Interviewer: The target is a DUF4154 domain-containing protein from a BD1-7 clade bacterium, possibly a single domain of it: MGFSGILRHCLWLIPLLAGYAHANDAPKPDKTEQTKASFLLRVLPYITWQDGTFDSASSPITVCIPDNIAISHLLREKARGKRITDSKRSIVIADVPEYDGKCEITYLTNSESKKLPKKAGLLIGATPAFQSHGTAINFFENDGKVRFDIYPKRLKKQGVSLSSELLKLAQVNDSE

The starting design is this minibinder: MSEIERFLEEVEEVLNGDMDPDEQFDELDDIIDEMEEEAERGDGEESKKLKKLVKKAQILLFQLLQ

In silico complex, binder last:
Amino acid sequence: MGFSGILRHCLWLIPLLAGYAHANDAPKPDKTEQTKASFLLRVLPYITWQDGTFDSASSPITVCIPDNIAISHLLREKARGKRITDSKRSIVIADVPEYDGKCEITYLTNSESKKLPKKAGLLIGATPAFQSHGTAINFFENDGKVRFDIYPKRLKKQGVSLSSELLKLAQVNDSE
Amino acid sequence: MSEIERFLEEVEEVLNGDMDPDEQFDELDDIIDEMEEEAERGDGEESKKLKKLVKKAQILLFQLLQ
């Protein structure tokens, strides 16, 4: 009878011991999350923003990440030193709710997140579950591949359009 | 020989290799980063050609998701 109790206590301790180095680091994004982050940054040059979106030619594209430090860290690392090819704008990754300014993009990754930024801009969802939050672009998985859908009417309401080249590659949802 | 020819060979090797789709994506993504960095080092005809190649390679990258 004592072996069962000892094994339970050891099991609880083993995760703690193995996780001590873990406790000093944010959880690492999985491979699918990394692919989505790379895709997100690669889409930026294909977005056309409506007039008045930026205060100046030097204003950055701010990508807001509600309640997900692991994804914001990943995106900062991938975005480091990059500029949008045509506009030369830098890319700023902002953590919500600590950042309370304007977002050009809000990337929804955390289903436990309670509020969108007040000025959320273009909404992009990491999974189809975020479609009910009004996302205009959503990643999804099909047969082990990361794919994406687009809601053109939502894009327009959110003040952007995408190049025809990118639209041809997406699953397009015309009804919304 | 040329930087453009080198990058084209790297892209072809990724697309024709025995990589998983996730590995193909990662390798092509890295190659595009290198092309962008190289294009930013110059401002002449080679830089303009590299920027065009970057745009084409990004379309291929998006197609790997399909």

Where do they meet?

Designer: The binder's second helix lays acidic side chains against the target's Lys31, Arg42, Lys82 and Lys88. Its third helix and tail cover a largely hydrophobic patch that includes the target's Phe39, Val43, Tyr46, Leu166 and Leu169. All the structures and outcomes here are computed, not measured. Each variant is built on the best design so far, the incumbent, and compared with it.

Interviewer: Take Gln58Val/Leu65Met. The binder's Gln58 hydrogen-bonds to the target's Arg42 and Tyr46, and Leu65, in the tail, rests on target Phe39 and Val146. What happens?

Designer: It scores level with the starting design, which stays. Valine still lies against Arg42 and Tyr46 without the hydrogen bonds, and methionine keeps only Phe39. Those bonds may be dispensable.

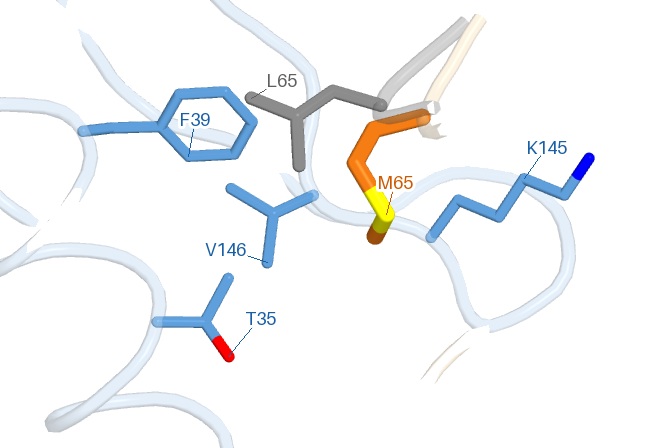
Leu65Met near target Phe39 and Val146, with the old side chain gray, the new one orange and target residues blue. Each close-up shows one of several predicted models, with close polar atoms joined by dashes; the description keeps to bonds found in a majority of the models.

Interviewer: And Ile59Ala/Phe62His? On the third helix, Ile59 touches target Tyr46 and Glu165, while Phe62 sits among Phe39, Arg42, Val43, Tyr46, Leu166 and Leu169.

Designer: That scores far below the incumbent, and no reliable complex is predicted. Shrinking one hydrophobic side chain and making the other polar probably leaves the patch poorly covered.

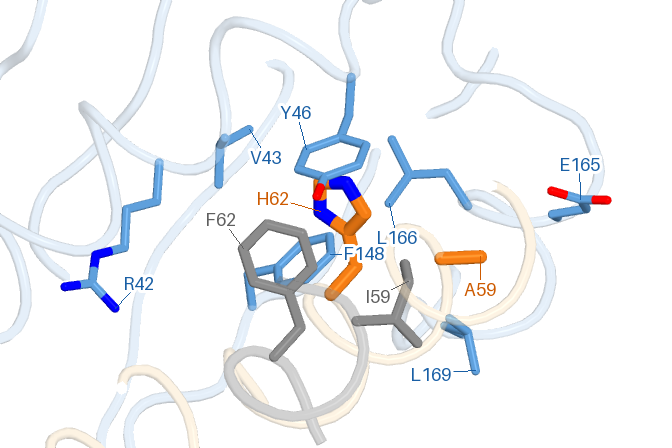
Ile59Ala/Phe62His with target Arg42, Val43, Tyr46, Leu166 and Leu169.

Interviewer: What about Lys55His/Gln58His? Lys55, also on the third helix, has a backbone hydrogen bond with target Tyr46 and a salt bridge to Asp86. Gln58 still contacts Arg42 and Tyr46.

Designer: The pair scores above the starting design and becomes the incumbent. Both histidines pack against Tyr46 and hydrogen-bond to it; His55 also bonds to target Glu165, and His58 leans on Arg42. Polar rings plausibly suit a tyrosine by offering both a flat face and a bonding partner, though I can't divide the credit.

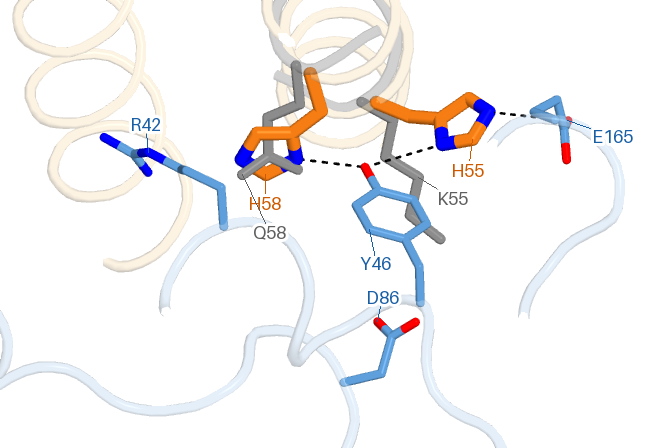
Lys55His/Gln58His with target Arg42, Tyr46, Asp86 and Glu165.

Interviewer: On the second helix, Asp29 hydrogen-bonds to target Ser38 and forms a salt bridge with Arg42, which Ile32 also touches. How does Asp29Glu/Ile32Met fare?

Designer: It scores far below the incumbent, with no dependable placement on the target. Charge and hydrophobicity are preserved, but both side chains are longer, so the fit around Arg42 may be tight.

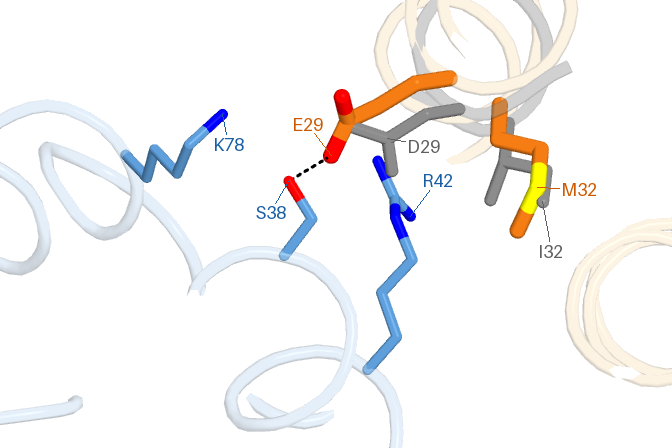
Asp29Glu/Ile32Met with target Ser38, Arg42 and Lys78.

Interviewer: Now Asp26Phe/Phe62Val. Asp26, on the second helix, pairs with target Lys31, and Phe62 lies in the hydrophobic patch.

Designer: This lands far below the incumbent. Phe26 trades the salt bridge for packing on target Gln34 and Thr35. Val62 keeps Phe39, Leu166 and Leu169 but misses Arg42, Val43 and Tyr46, so it seems too small to span the patch.

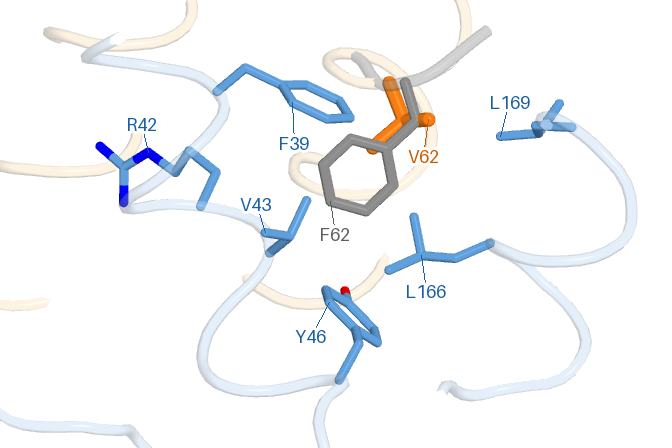
Phe62Val with target Phe39, Arg42, Val43, Tyr46, Leu166 and Leu169.

Interviewer: Binder Ile32 and Leu61 meet target Arg42 from different helices. What does Ile32Phe/Leu61Ile do?

Designer: It scores far below the incumbent, and the prediction settles on no convincing arrangement. A bulky ring might crowd Arg42, or isoleucine's branching might disturb how the binder's helices pack.

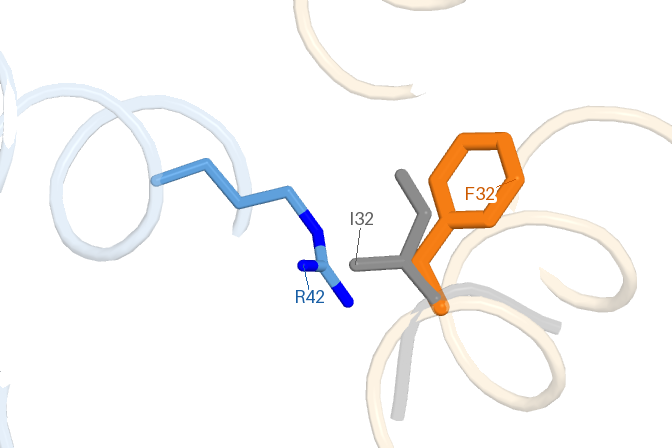
Ile32Phe with target Arg42.

Interviewer: Then Asp26Ala/Phe62Leu, again replacing the partner of target Lys31 and the ring in the patch?

Designer: It scores below the incumbent. Ala26 has no lasting contact, although binder Glu23 takes over the bridge to Lys31. Leu62 reaches only target Phe39 and Tyr46, and binder His55 loses its contacts. Leucine appears to be an incomplete substitute for the ring.

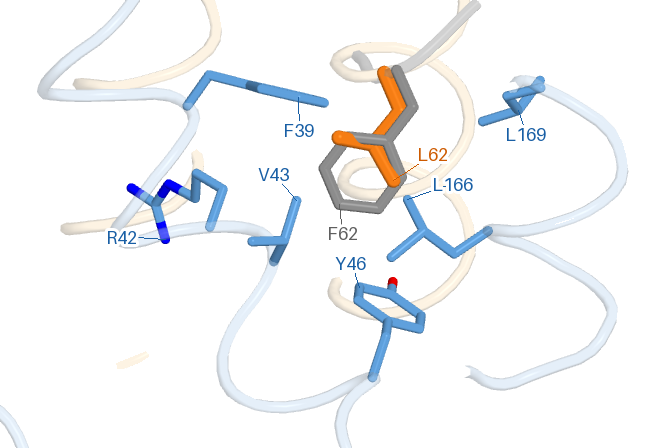
Phe62Leu with target Phe39, Arg42, Val43, Tyr46, Leu166 and Leu169.

Interviewer: Consider His55Gln/Leu61Val. His55 engages target Tyr46 and Glu165, and Leu61 lies against Arg42.

Designer: The result is far below the incumbent. Gln55 only grazes Tyr46, and Val61 makes no consistent contact. New salt bridges to target Lys78 and Lys82 don't compensate. Losing the histidine ring may matter, as may another beta-branched residue at 61.

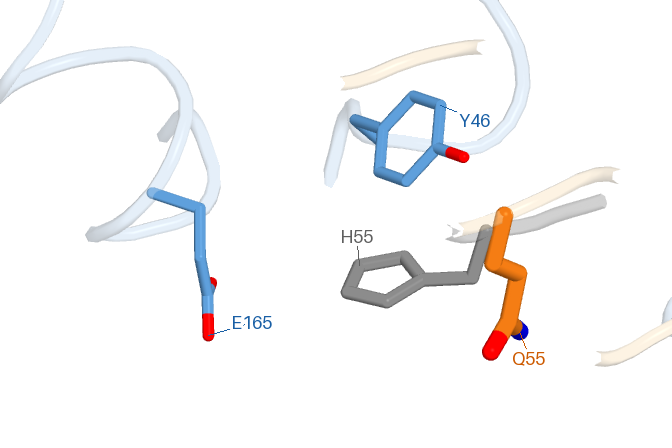
His55Gln with target Tyr46 and Glu165.

Interviewer: How about Asp33Tyr/Phe62Met? Asp33, on the second helix, bridges target Arg42 and Lys82, and Phe62 covers the patch.

Designer: It scores far below the incumbent and yields no trustworthy complex. Every replacement of Phe62 so far has come with a drop, so I suspect flexible methionine can't stand in for it, though tyrosine's bulk could contribute.

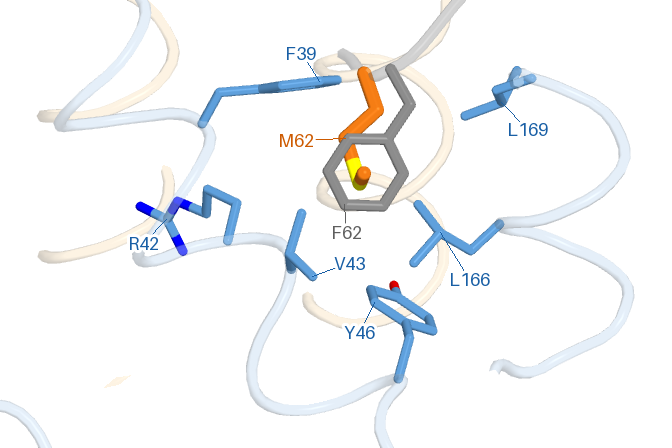
Phe62Met with target Phe39, Arg42, Val43, Tyr46, Leu166 and Leu169.

Interviewer: And Asp33Gln/Leu65Met? That replaces the same aspartate, along with the leucine touching target Thr35, Phe39 and Val146.

Designer: It scores about even, so the incumbent stays. Gln33 hardly reaches Arg42 or Lys82, while Met65 packs on target Phe39, Phe139, Val146 and Phe148. Asp33's salt bridges look expendable, unless the methionine's packing offsets their loss.

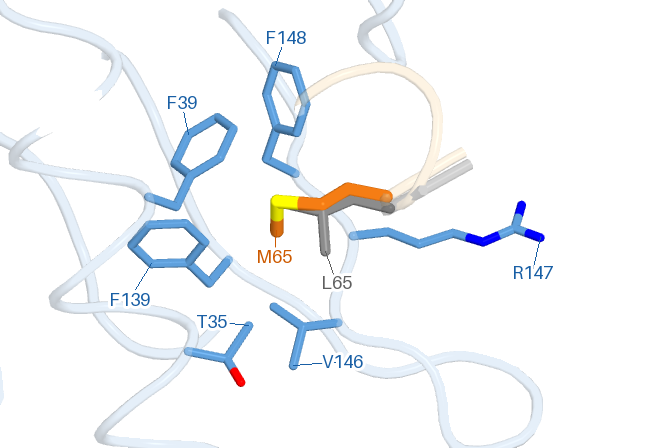
Leu65Met with target Thr35, Phe39, Phe139, Val146 and Phe148.

Interviewer: What of Glu10Ala/Ile59Phe? Glu10, on the first helix, has no regular contact with the target, and Ile59 now touches only target Glu165.

Designer: This scores above the incumbent and replaces it. Phe59 spreads over target Tyr46, Glu165, Leu166 and Leu169, although binder His55 gives up its hydrogen bond to Tyr46. Ala10 stays clear of the target, so fuller coverage of the patch is the likelier explanation, but neither substitution appears alone.

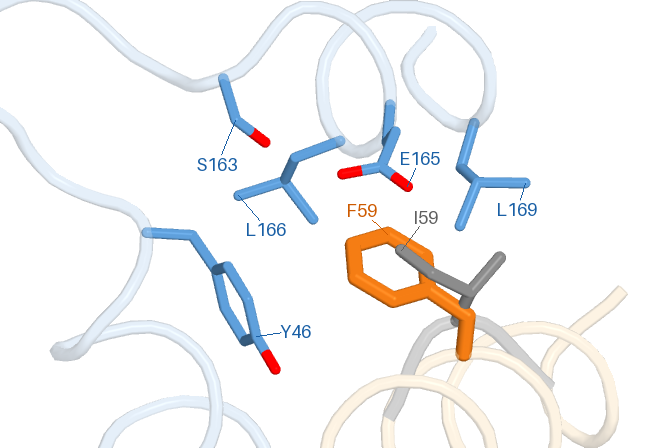
Ile59Phe with target Tyr46, Glu165, Leu166 and Leu169.

Interviewer: Try Ile32Gln/Gln66Glu. Ile32 rests on target Arg42, and Gln66, the binder's last residue, has a backbone hydrogen bond with Lys145.

Designer: It comes out far below the incumbent. Gln32 scarcely meets Arg42, and Glu66 merely brushes target Lys145, Val146, Arg147 and Leu169. With methionine, phenylalanine and glutamine at 32 all accompanying large drops, isoleucine's particular shape may matter.

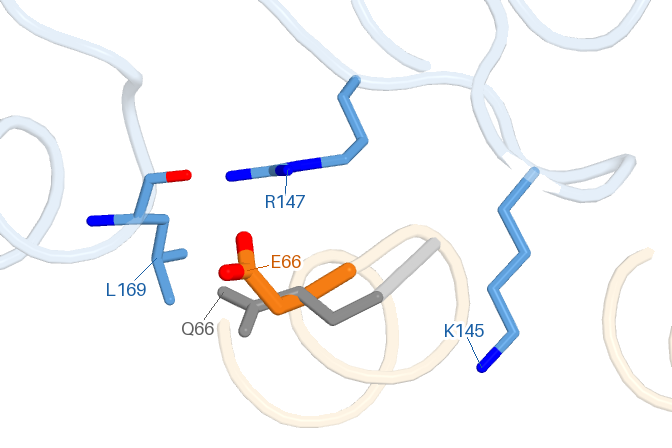
Gln66Glu with target Lys145, Arg147 and Leu169.

Interviewer: And Glu12Asp/Asp26Glu? Glu12, on the first helix, is off the interface, while Asp26 pairs with target Lys31.

Designer: The score is essentially unchanged, and the incumbent remains. Asp12 makes no steady contact, and Glu26 only skims Lys31. That salt bridge seems to contribute little.

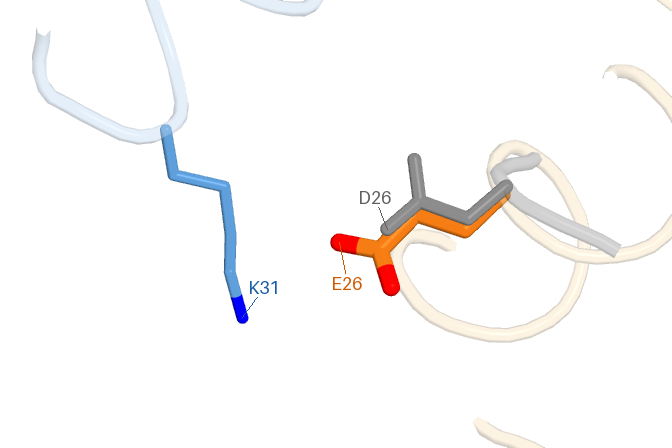
Asp26Glu with target Lys31.

Interviewer: Farther along the second helix, Glu36 forms a salt bridge with target Arg42, and Glu40 with Lys88. What follows from Glu36Pro/Glu40Leu?

Designer: A score below the incumbent. Neither new residue holds a contact, and binder Asp33 loses its bridge to target Lys82. Removing acids from a surface facing basic residues is a likely cost, and proline may also distort the helix.

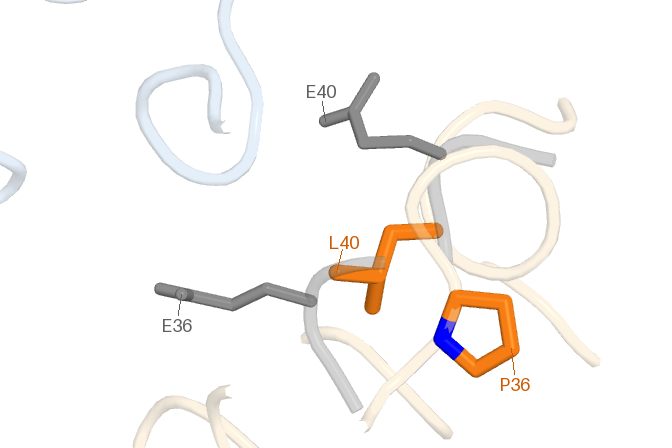
Glu36Pro/Glu40Leu, with the old binder laid onto the new pose and no target residue near enough to draw.

Interviewer: Then Glu36Arg/Phe59Val, changing that partner of target Arg42 and the ring over Tyr46, Glu165, Leu166 and Leu169?

Designer: It scores far below the incumbent, with no credible docked structure. Arginine would put positive charge beside Arg42, and valine would cover less of the patch. Either could be responsible.

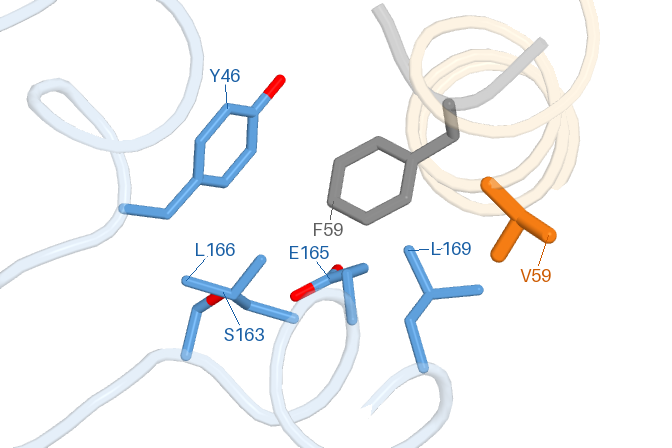
Phe59Val with target Tyr46, Glu165, Leu166 and Leu169.

Interviewer: How does Gln63Arg/Leu65Glu do? Gln63, at the end of the third helix, just grazes target Leu169, and Leu65 sits on Phe39 and Val146.

Designer: It scores above the incumbent and takes its place. Arg63 packs on Leu169, and Glu65 lies against target Lys145, though without a salt bridge. Elsewhere, binder Asp29 and Glu36 gain bridges to target Lys78 and Lys82, while Phe62 loses Tyr46. Arginine's long chain and a resettled tail may help. Those same bridges also appear in lower-scoring variants, so they don't explain the gain by themselves.

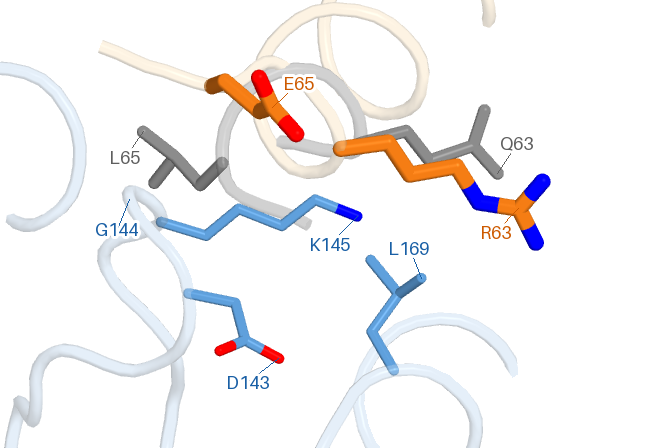
Gln63Arg/Leu65Glu with target Asp143, Gly144, Lys145 and Leu169, the old binder laid onto the new pose.

Interviewer: What about Asp22Leu/Asp26Glu? Both are on the second helix, with Asp22 against target Lys31 and Asp26 salt-bridged to it.

Designer: That scores below the incumbent. Leu22 packs on Lys31 and Thr35, and Glu26 keeps the bridge. Farther away, binder His58 loses a hydrogen bond to target Arg42, Leu61 leaves Phe39, and Phe62 leaves Phe148. Since Asp26Glu is tolerated in an earlier variant, I suspect Leu22, perhaps through a shift in how the binder sits.

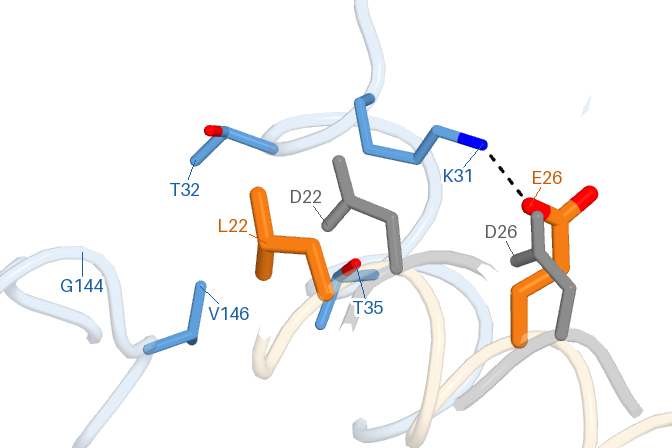
Asp22Leu/Asp26Glu with target Lys31, Thr32, Thr35, Gly144 and Val146.

Interviewer: And Glu3Ile/Gln66Asn? Glu3, on the first helix, has no stable target contact. Gln66 now touches target Thr35 and hydrogen-bonds to the backbone of Gly144 and Val146.

Designer: It too scores below the incumbent. Ile3 stays off the interface, and Asn66 makes only glancing contact with target Arg147 and Leu169. Binder His58, Leu61 and Phe62 lose the same contacts as in the previous variant. Glutamine's length and neutral amide together may be what anchors the tail.

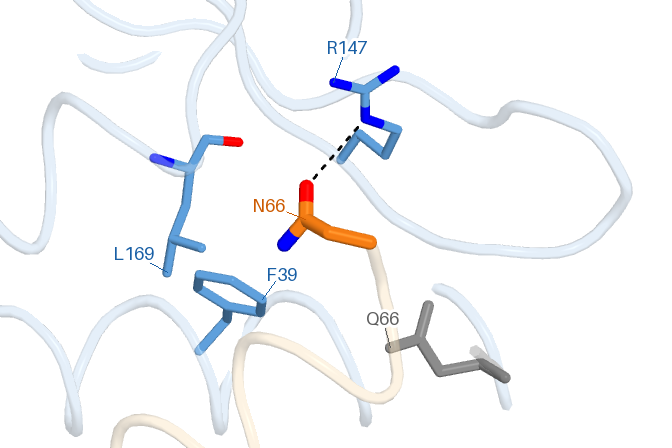
Gln66Asn with target Phe39, Arg147 and Leu169, the old binder laid onto the new pose.

Interviewer: Which design is best overall?

Designer: The one carrying Glu10Ala/Lys55His/Gln58His/Ile59Phe/Gln63Arg/Leu65Glu. It scores far above the start, and its interface is predicted with confidence. Its sequence is: MSEIERFLEAVEEVLNGDMDPDEQFDELDDIIDEMEEEAERGDGEESKKLKKLVHKAHFLLFRLEQ

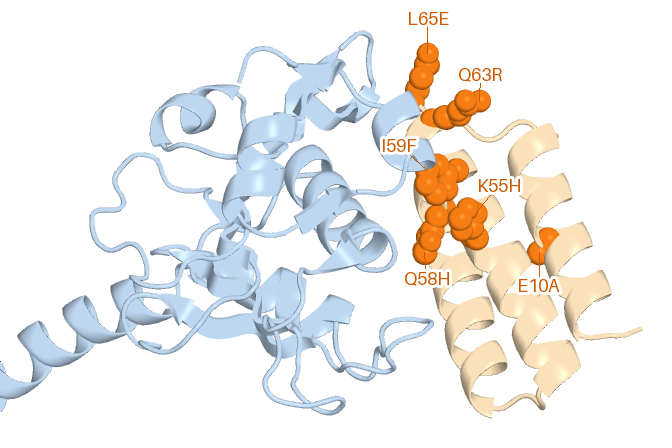
The final complex, with the target pale blue, the binder pale orange and the side chains that differ from the start as orange spheres.

Interviewer: So what does this target want from a binder?

Designer: The predictions favor phenylalanines at binder positions 59 and 62, covering the target's hydrophobic patch from Phe39 to Leu169, with histidines at 55 and 58 around Tyr46. They favor keeping Ile32 beside target Arg42, Leu61 near Phe39, and acids at 29, 36 and 40 facing the target's basic residues. At the binder's end, they favor Arg63 on target Leu169, Glu65 by Lys145, and Gln66 bonded to the target's backbone. Position 65 also accepts leucine or methionine, and the salt bridges from 26 and 33 look less important.

They disfavor smaller or nonaromatic residues at 59 and 62, reshaping 32 or 61, proline or positive charge at 36, and probably leucine at 22. Because the substitutions come in pairs, each preference for a single position remains an inference.